The target is a putative head-tail joining protein from Lokivirus, or possibly one domain of it. The binding site combines a helix near the start of the chain with neighbouring strands, and presents hydrophobic side chains alongside positively charged ones.

Target sequence: MGQFDRLRNTATRLITKYGEKVRYINVQDGEEVDGKEWERTEPTKTEHIVPVVFLPNKSSIEQLFQMMQNGNVQTGNEVAYVPTLNFTPSLKDIIIRSDGVERRIKAISPIRPNGDAVVVYKMDIQE

Starting sequence of the 86-residue minibinder: SYWPVALIFFALSLDLLYDQGYTRKQLREIVRQFFKKSVKFFTLEESKIFVEDIVAHLKRLFPDDPDEDDADDALAEELFEMAEKQ

Structure prediction before any mutation:
């Protein structure tokens, strides 16, 4: 069994079991036209139901969990842990929780414990 | 709540330690020590879910060694008792 498969499966299984099911709107940029950087085709949106584990606020307990994983400490906004997806997440994606409020993604941090395949995404969320 | 994040990253930590060659007995001790430090942050119900899932995870890591399942179950009972005394 490859260790990437085990870690990814663990993350996906637990986030699916205990996470909040949110509306995830994947926004794909339009394509560049004839090398003209000022001209693009219309962006497209697809909607998905995605399990997500939210950390309510940045705190010393969240810093502890980050240290346990790989020794890194990060401060900032609300944090979401998102399993690997069958599409590529982008900063233009939108997350809508049960309150119906659209949340924007400020940062996407792929978590690669061995520096290779992504196991889970950490996303910094803005109201 | 913080408990789902704790569960996820602790389970991932056990995966990493397993990959480094830690024995089942060593992993049980790590579970015990982590839970002792964490139990005050969980409700009783959260603690029971955490313990059940982590013990199931230990058994999942060692599918070819069912003789040790009783020791994992004994750990679970110890941790349940610890949670009830909170």
């Amino acid at each position: 069994m490859g260790q990437f498969d085990r870690l990814r499966n663990t993350a996906t299984r637990l986030i699916t079991k205990y996470g909040e099911k949110v509306r995830y709107i994947n926004v794909q940029d339009g394509e560049e036209v004839d090398g003209k950087e000022w001209e693009r085709t219309e962006p497209t949106k697809t909607e998905h139901i995605v399990p997500v584990v939210f950390l309510p606020n940045k705190s010393s307990i969240e810093q502890l969990f980050q240290m346990m994983q790989n020794g890194n400490v990060q401060t900032g906004n609300e944090v979401a842990y998102v399993p690997t997806l069958n599409f590529t997440p982008s900063l233009k994606d939108i997350i809508i929780r049960s309150d119906g409020v659209e949340r924007r993604i400020k940062a996407i941090s792929p978590i690669r414990p061995n520096g290779d395949a992504v196991v889970v995404y950490k996303m910094d969320i803005q109201e | 709540s913080y408990w789902p994040v704790a569960l996820i990253f602790f389970a991932l930590s056990l995966d990493l330690l397993y990959d480094q060659g830690y024995t089942r007995k060593q992993l049980r001790e790590i579970v015990r020590q982590f839970f002792k430090k964490s139990v005050k942050f969980f409700t009783l119900e959260e603690s029971k879910i955490f313990v059940e899932d982590i013990v199931a995870h230990l058994k999942r890591l060692f599918p070819d060694d069912p003789d040790e399942d009783d020791a994992d179950d004994a750990l679970a009972e110890e941790l349940f008792e610890m949670a009830e005394k909170q």

The binder meets this site through its first and third helices. Every structure here is a model, and each gain, loss or tie in binding is computed rather than measured. Changes are always to the binder, and each variant is compared with the parent sequence, the best design up to that point.

What happens with Ser1→Tyr at the binder's tip and His57→Asn in helix 3?

Result: Predicted affinity decreases sharply, and no reliable complex emerges. Ser1 only grazes the target's Pro56, whereas His57 rests on target Thr10 and hydrogen-bonds to Arg13. The shorter asparagine may not reach these partners, though either change could be responsible.

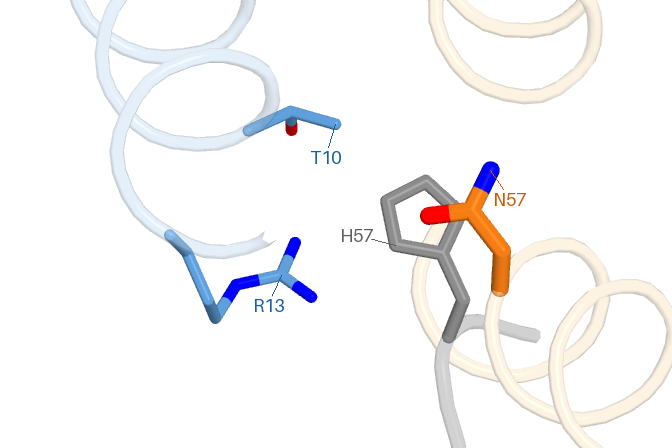
His57→Asn beside target Thr10 and Arg13, with the old side chain gray, the new one orange and target residues blue. Throughout, dashed lines are the polar contacts of just the one model drawn; only those that persist from model to model count as bonds in the text.

How does Tyr2→Ser, at the start of helix 1, affect binding?

Result: The change is predicted to be harmful. The tyrosine ring covers the target's Leu55 and Pro56, while serine hardly reaches Leu55. Contacts shift elsewhere too, but the lost hydrophobic cover is the likely cost.

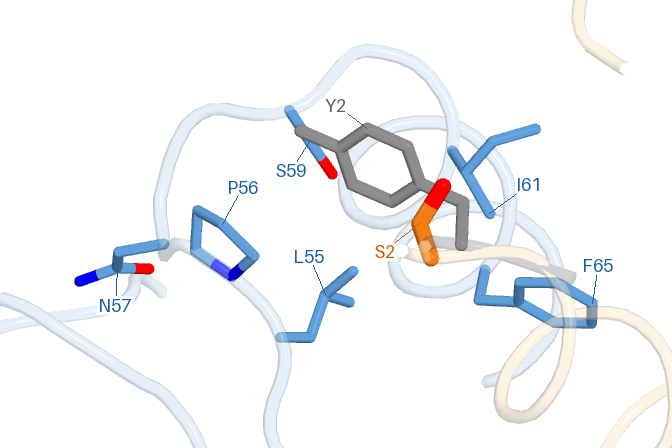
Tyr2→Ser near target Leu55 and Pro56.

What if Tyr18→Lys in helix 1 is paired with Glu52→Lys in helix 3?

Result: This variant is a far poorer predicted binder, without a dependable docking position. The binder's Tyr18 lies against target Arg6, and Glu52 has no lasting contact. Both changes add positive charge, which an arginine-bearing site may repel.

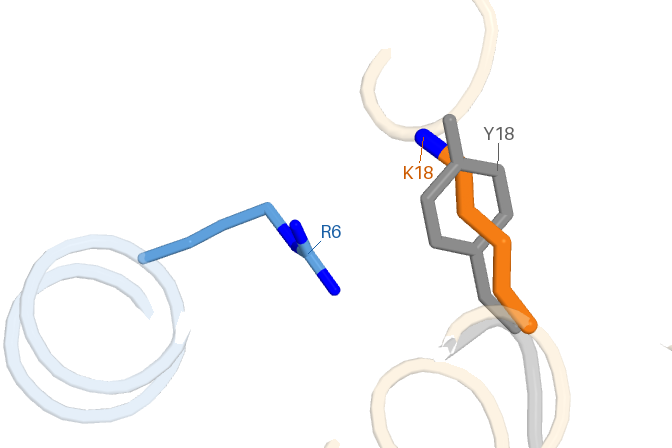
Tyr18→Lys beside target Arg6.

How do Ala11→Leu in helix 1 and Asp53→Tyr in helix 3 fare?

Result: Together they are predicted to diminish binding greatly, leaving the placement uncertain. Ala11 just brushes the target's Thr10 and Leu14, so leucine may crowd them. Asp53 forms a salt bridge with target Lys17 and a hydrogen bond with target Tyr18; an uncharged tyrosine cannot keep that bridge.

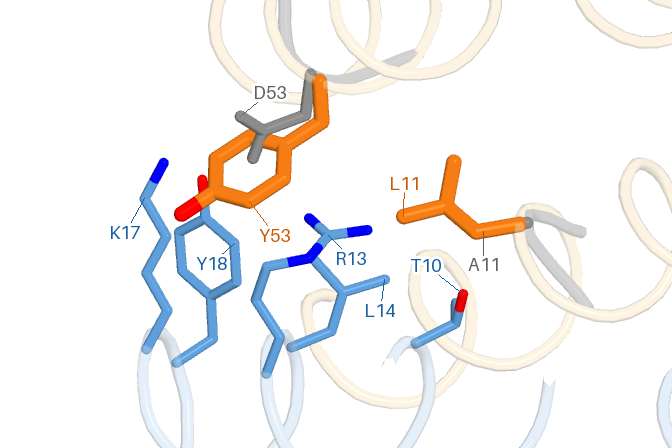
Asp53→Tyr and Ala11→Leu laid onto the parent's pose, near target Thr10, Leu14, Lys17 and Tyr18.

What comes of Leu7→Val and Ile8→Gln, neighbours in helix 1?

Result: Predicted affinity decreases steeply, and the binder finds no convincing pose. In the parent, Leu7 touches the target's Leu14 and Tyr18, and Ile8 sits among target Leu14, Ile15 and Val53. Shortening one side chain and making the other polar probably spoils this hydrophobic fit.

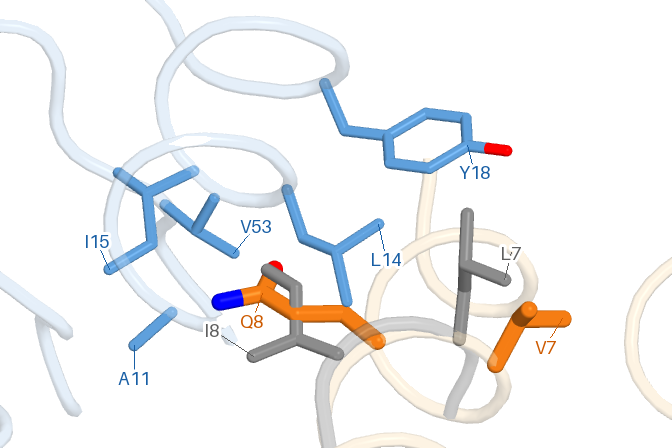
Ile8→Gln and Leu7→Val among target Leu14, Ile15, Tyr18 and Val53.

What do Trp3→Tyr and Asp15→Leu do to helix 1's interaction with the target?

Result: The pair is predicted to be very harmful, and the bound arrangement becomes unclear. Trp3 leans on the target's Tyr18, while Asp15 lies against target Arg6 and Leu7 and hydrogen-bonds to Thr10. Leucine cannot make that bond, and the smaller ring at position 3 may add to the loss.

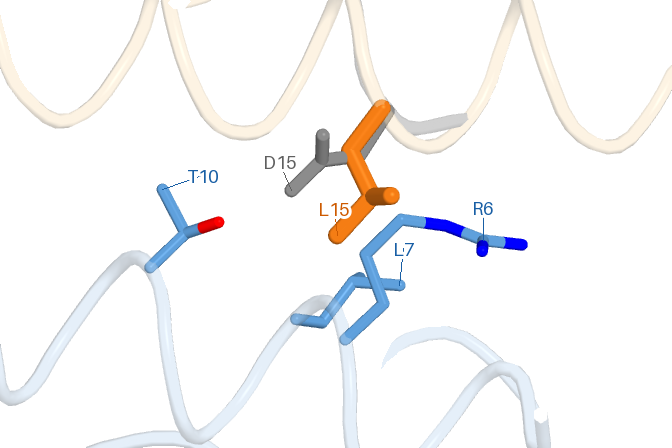
Asp15→Leu laid onto the parent's pose, beside target Arg6, Leu7 and Thr10.

What follows from Leu12→Asp in helix 1 with Phe34→Ile in helix 2?

Result: A much poorer predicted binder, with no trustworthy complex. Leu12 nestles against the target's Leu7 and Thr10, where burying a charge would probably be costly. Phe34 makes no regular target contact, but replacing it could disturb the binder's own fold.

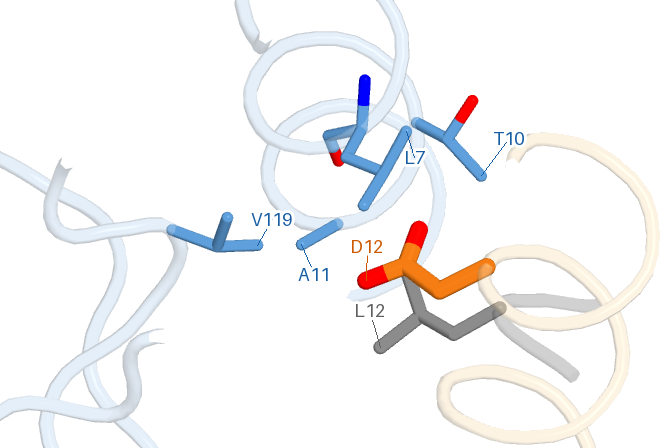
Leu12→Asp near target Leu7, Thr10, Ala11 and Val119.

What is the effect of Leu16→Tyr in helix 1?

Result: It is predicted to boost binding, and this variant becomes the parent sequence. Leucine touches the target's Leu7; tyrosine instead reaches Phe4 in a target loop. Aromatic packing plausibly explains the gain, even though the binder's Leu7 loses contact with target Leu14.

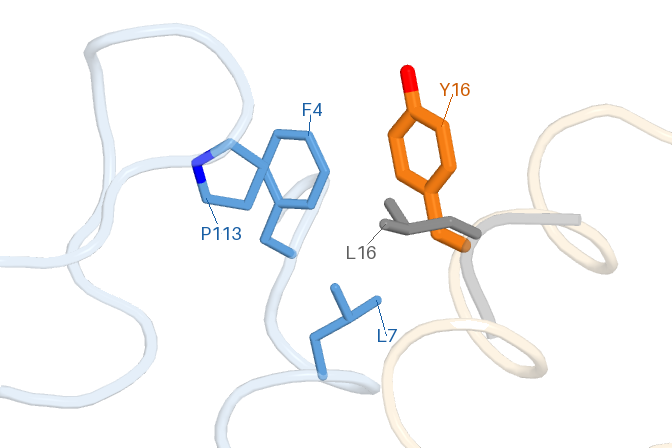
Leu16→Tyr near target Phe4, Leu7 and Pro113.

How does helix 1 respond to Leu12→Gln and Tyr16→Val?

Result: Predicted affinity decreases. Gln12 still meets the target's Leu7 and Thr10 and adds a hydrogen bond to the Leu7 backbone, but loses leucine's contact with target Ala11. Val16 falls back from target Phe4 to Leu7. The new bond apparently does not repay the lost packing.

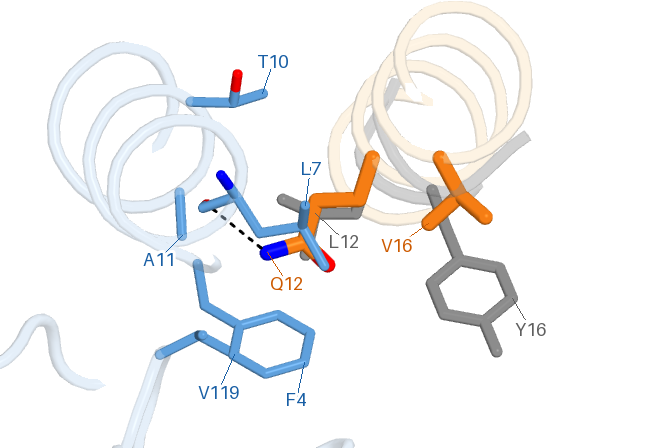
Leu12→Gln and Tyr16→Val near target Phe4, Leu7, Thr10 and Ala11.

What about Val5→Ala in helix 1 with Glu45→Lys in helix 3?

Result: This combination is predicted to diminish binding. Val5 spans the target's Leu55 and Tyr81, but alanine reaches only Leu55, and the binder's Phe9 also moves from target Tyr81 to Met68. Position 45 has no steady contact in either form, so weaker packing on Tyr81 is the likelier cause.

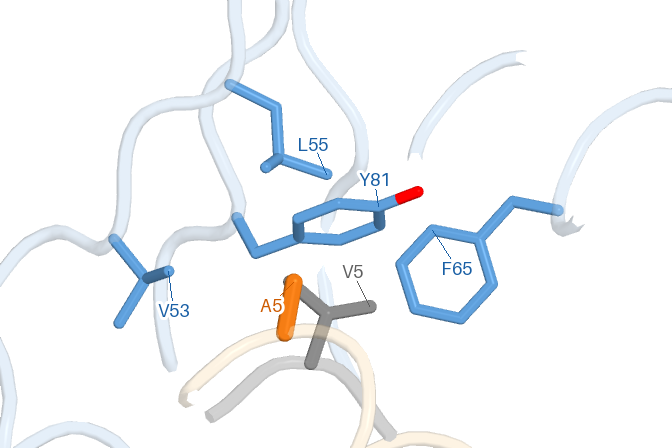
Val5→Ala near target Leu55 and Tyr81.

What does Phe9→Tyr in helix 1 do alongside Asp53→Tyr?

Result: The variant is a far poorer predicted binder, and its position on the target is unresolved. Phe9 rests on target Tyr81, where an added hydroxyl might fit badly. Tyr53 again removes the salt bridge to target Lys17, so the loss cannot be pinned on position 9.

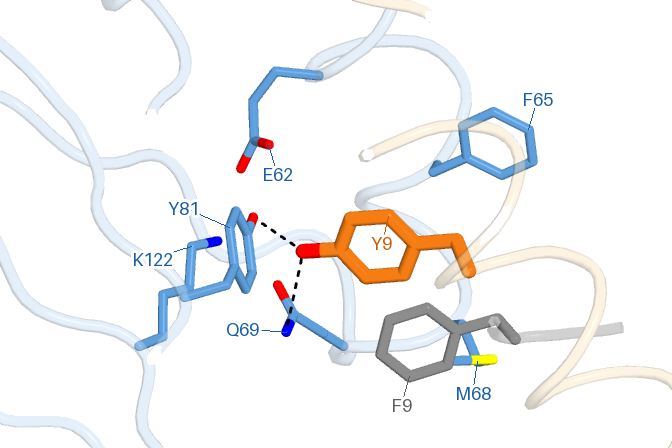
Phe9→Tyr near target Phe65, Met68 and Tyr81.

And if Phe9→Val is combined with Asp15→Tyr?

Result: These changes are predicted to be severely harmful, giving no credible bound structure. Valine offers target Tyr81 much less surface than phenylalanine. Tyrosine may be too bulky for the place where Asp15 hydrogen-bonds to target Thr10.

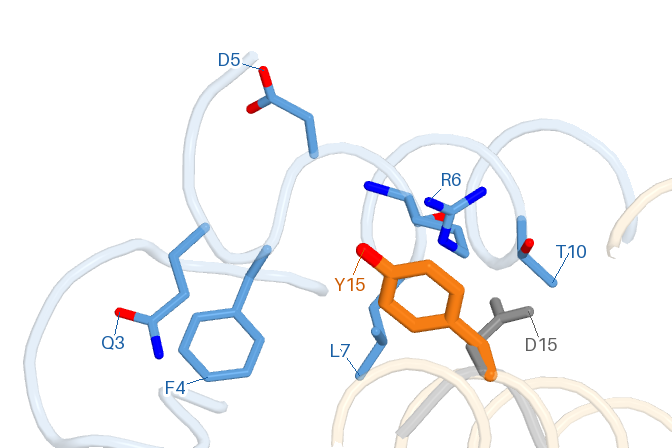
Asp15→Tyr laid onto the parent's pose, near target Arg6, Leu7 and Thr10.

How does Pro4→Lys in helix 1 perform with Glu45→Lys?

Result: Predicted affinity increases, and both changes enter the parent sequence. Proline only skims the target's Tyr18 and Val53, whereas Lys4 lies along that tyrosine and hydrogen-bonds to its backbone. Lys45 still has no steady contact, which points to Lys4, although neither change is tested alone.

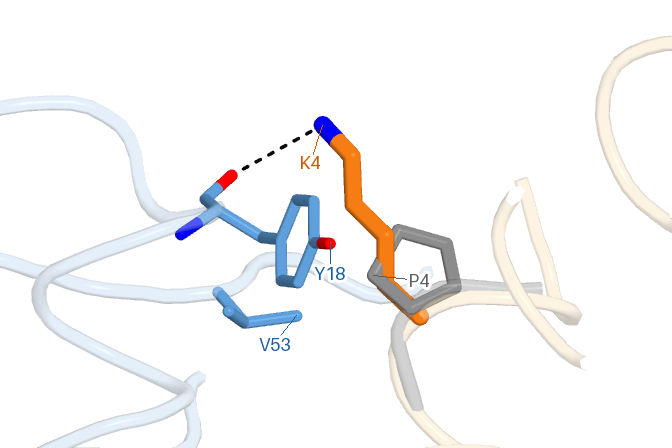
Pro4→Lys beside target Tyr18 and Val53.

What happens when helix 3 takes Ile49→Leu and Arg60→Met?

Result: The pair is predicted to be harmless but no real help, so the parent sequence stays. Met60 keeps the contact with target Arg13 while removing a pairing of like charges. Leu49, however, largely loses isoleucine's contact with target Tyr18. The two effects may cancel.

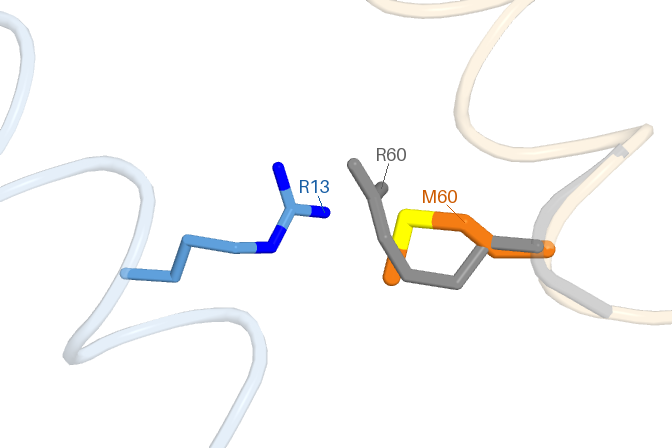
Arg60→Met beside target Arg13.

What is the outcome of Lys4→Met with Arg60→Trp?

Result: The variant is a poorer predicted binder. Met4 touches the target's Tyr18 and Val53 but cannot form lysine's hydrogen bond. Trp60 leaves target Arg13 for Arg6. The missing bond is a plausible cause, though the bulky tryptophan may share responsibility.

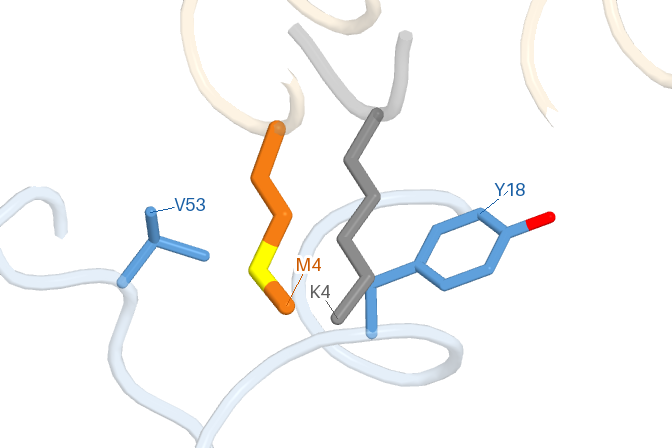
Lys4→Met beside target Tyr18 and Val53.

What does Asp15→Lys do by itself?

Result: Predicted affinity decreases dramatically, with no well-defined complex. A short acid that hydrogen-bonds to target Thr10 gives way to a long, positive side chain beside target Arg6. Repulsion may contribute, but losses in the leucine and tyrosine variants suggest that aspartate's particular fit also matters.

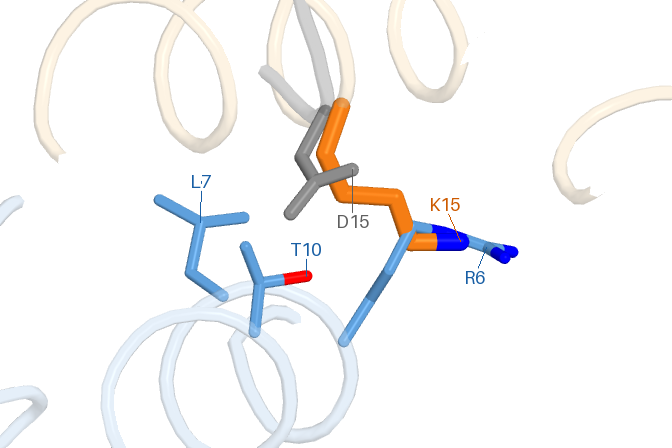
Asp15→Lys laid onto the parent's pose, beside target Arg6, Leu7 and Thr10.

Where do Leu12→Met and Asp53→Glu lead?

Result: Together they are predicted to be helpful, and both are carried forward. Met12 keeps leucine's contacts with the target's Leu7, Thr10, Ala11 and Val119. The longer Glu53 retains its links to target Lys17 and Tyr18 and adds a salt bridge to Arg13. Binder residues 4, 7 and 8 also gain packing, so that bridge may be only part of the explanation.

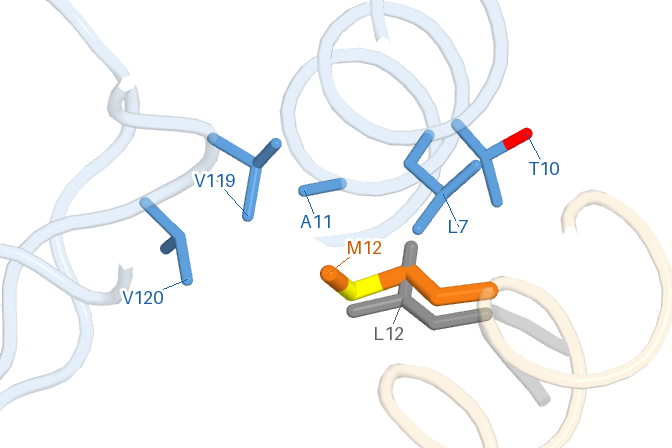
Leu12→Met among target Leu7, Thr10, Ala11 and Val119.

How do Met12→His and Asp15→Glu compare with the parent?

Result: They are predicted to diminish binding drastically, and the docking becomes unreliable. Histidine puts a rigid, polar ring where flexible methionine fits against the target's Leu7, Ala11 and Val119. Glutamate keeps the charge at position 15, but its length may misplace the hydrogen bond to target Thr10. Either could account for the loss.

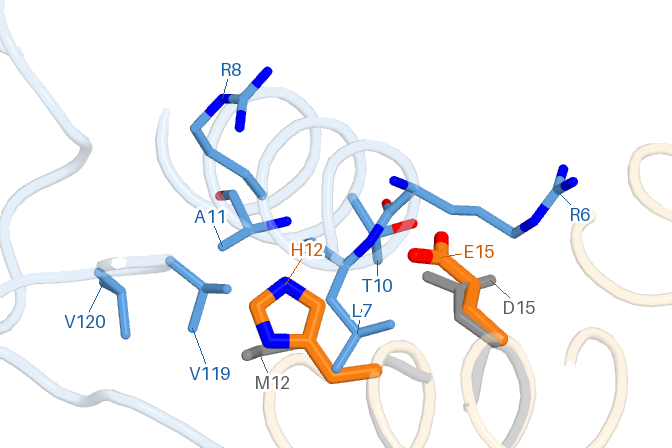
Met12→His and Asp15→Glu laid onto the parent's pose, near target Arg6, Leu7, Thr10 and Val119.

The best design carries Pro4→Lys, Leu12→Met, Leu16→Tyr, Glu45→Lys and Asp53→Glu. It is a far better predicted binder than the starting design, and its interface is modelled with confidence.

Final sequence: SYWKVALIFFAMSLDYLYDQGYTRKQLREIVRQFFKKSVKFFTLKESKIFVEEIVAHLKRLFPDDPDEDDADDALAEELFEMAEKQ

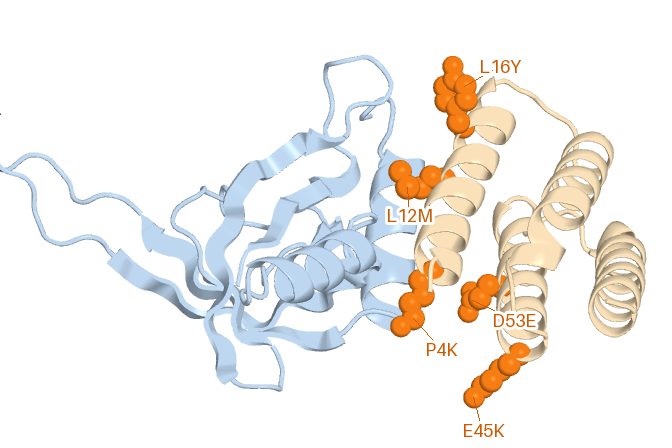
The final complex, with the target pale blue, the binder pale orange and side chains that differ from the start as orange spheres.

Against this target, the predictions favor a hydrophobic face on helix 1. Val5 and Phe9 cover target Tyr81, Leu7 and Ile8 meet target Leu14, and methionine or leucine at 12 fits by target Leu7 and Ala11. Aromatic side chains suit the ends of this face, with tyrosine preferred to serine at 2 and to leucine at 16, where it reaches target Phe4.

Around that face, the favored designs place polar groups precisely: Asp15 and His57 by target Thr10, Asp19 by Arg6, Glu53 between Arg13 and Lys17, and Lys4 at the backbone of target Tyr18. The predictions argue against shrinking the hydrophobic side chains, making positions 8 or 12 polar, losing the acid at 53 or replacing Asp15. Much of this evidence comes from paired changes, so it is firmest for positions 2, 15 and 16, each of which is also changed alone.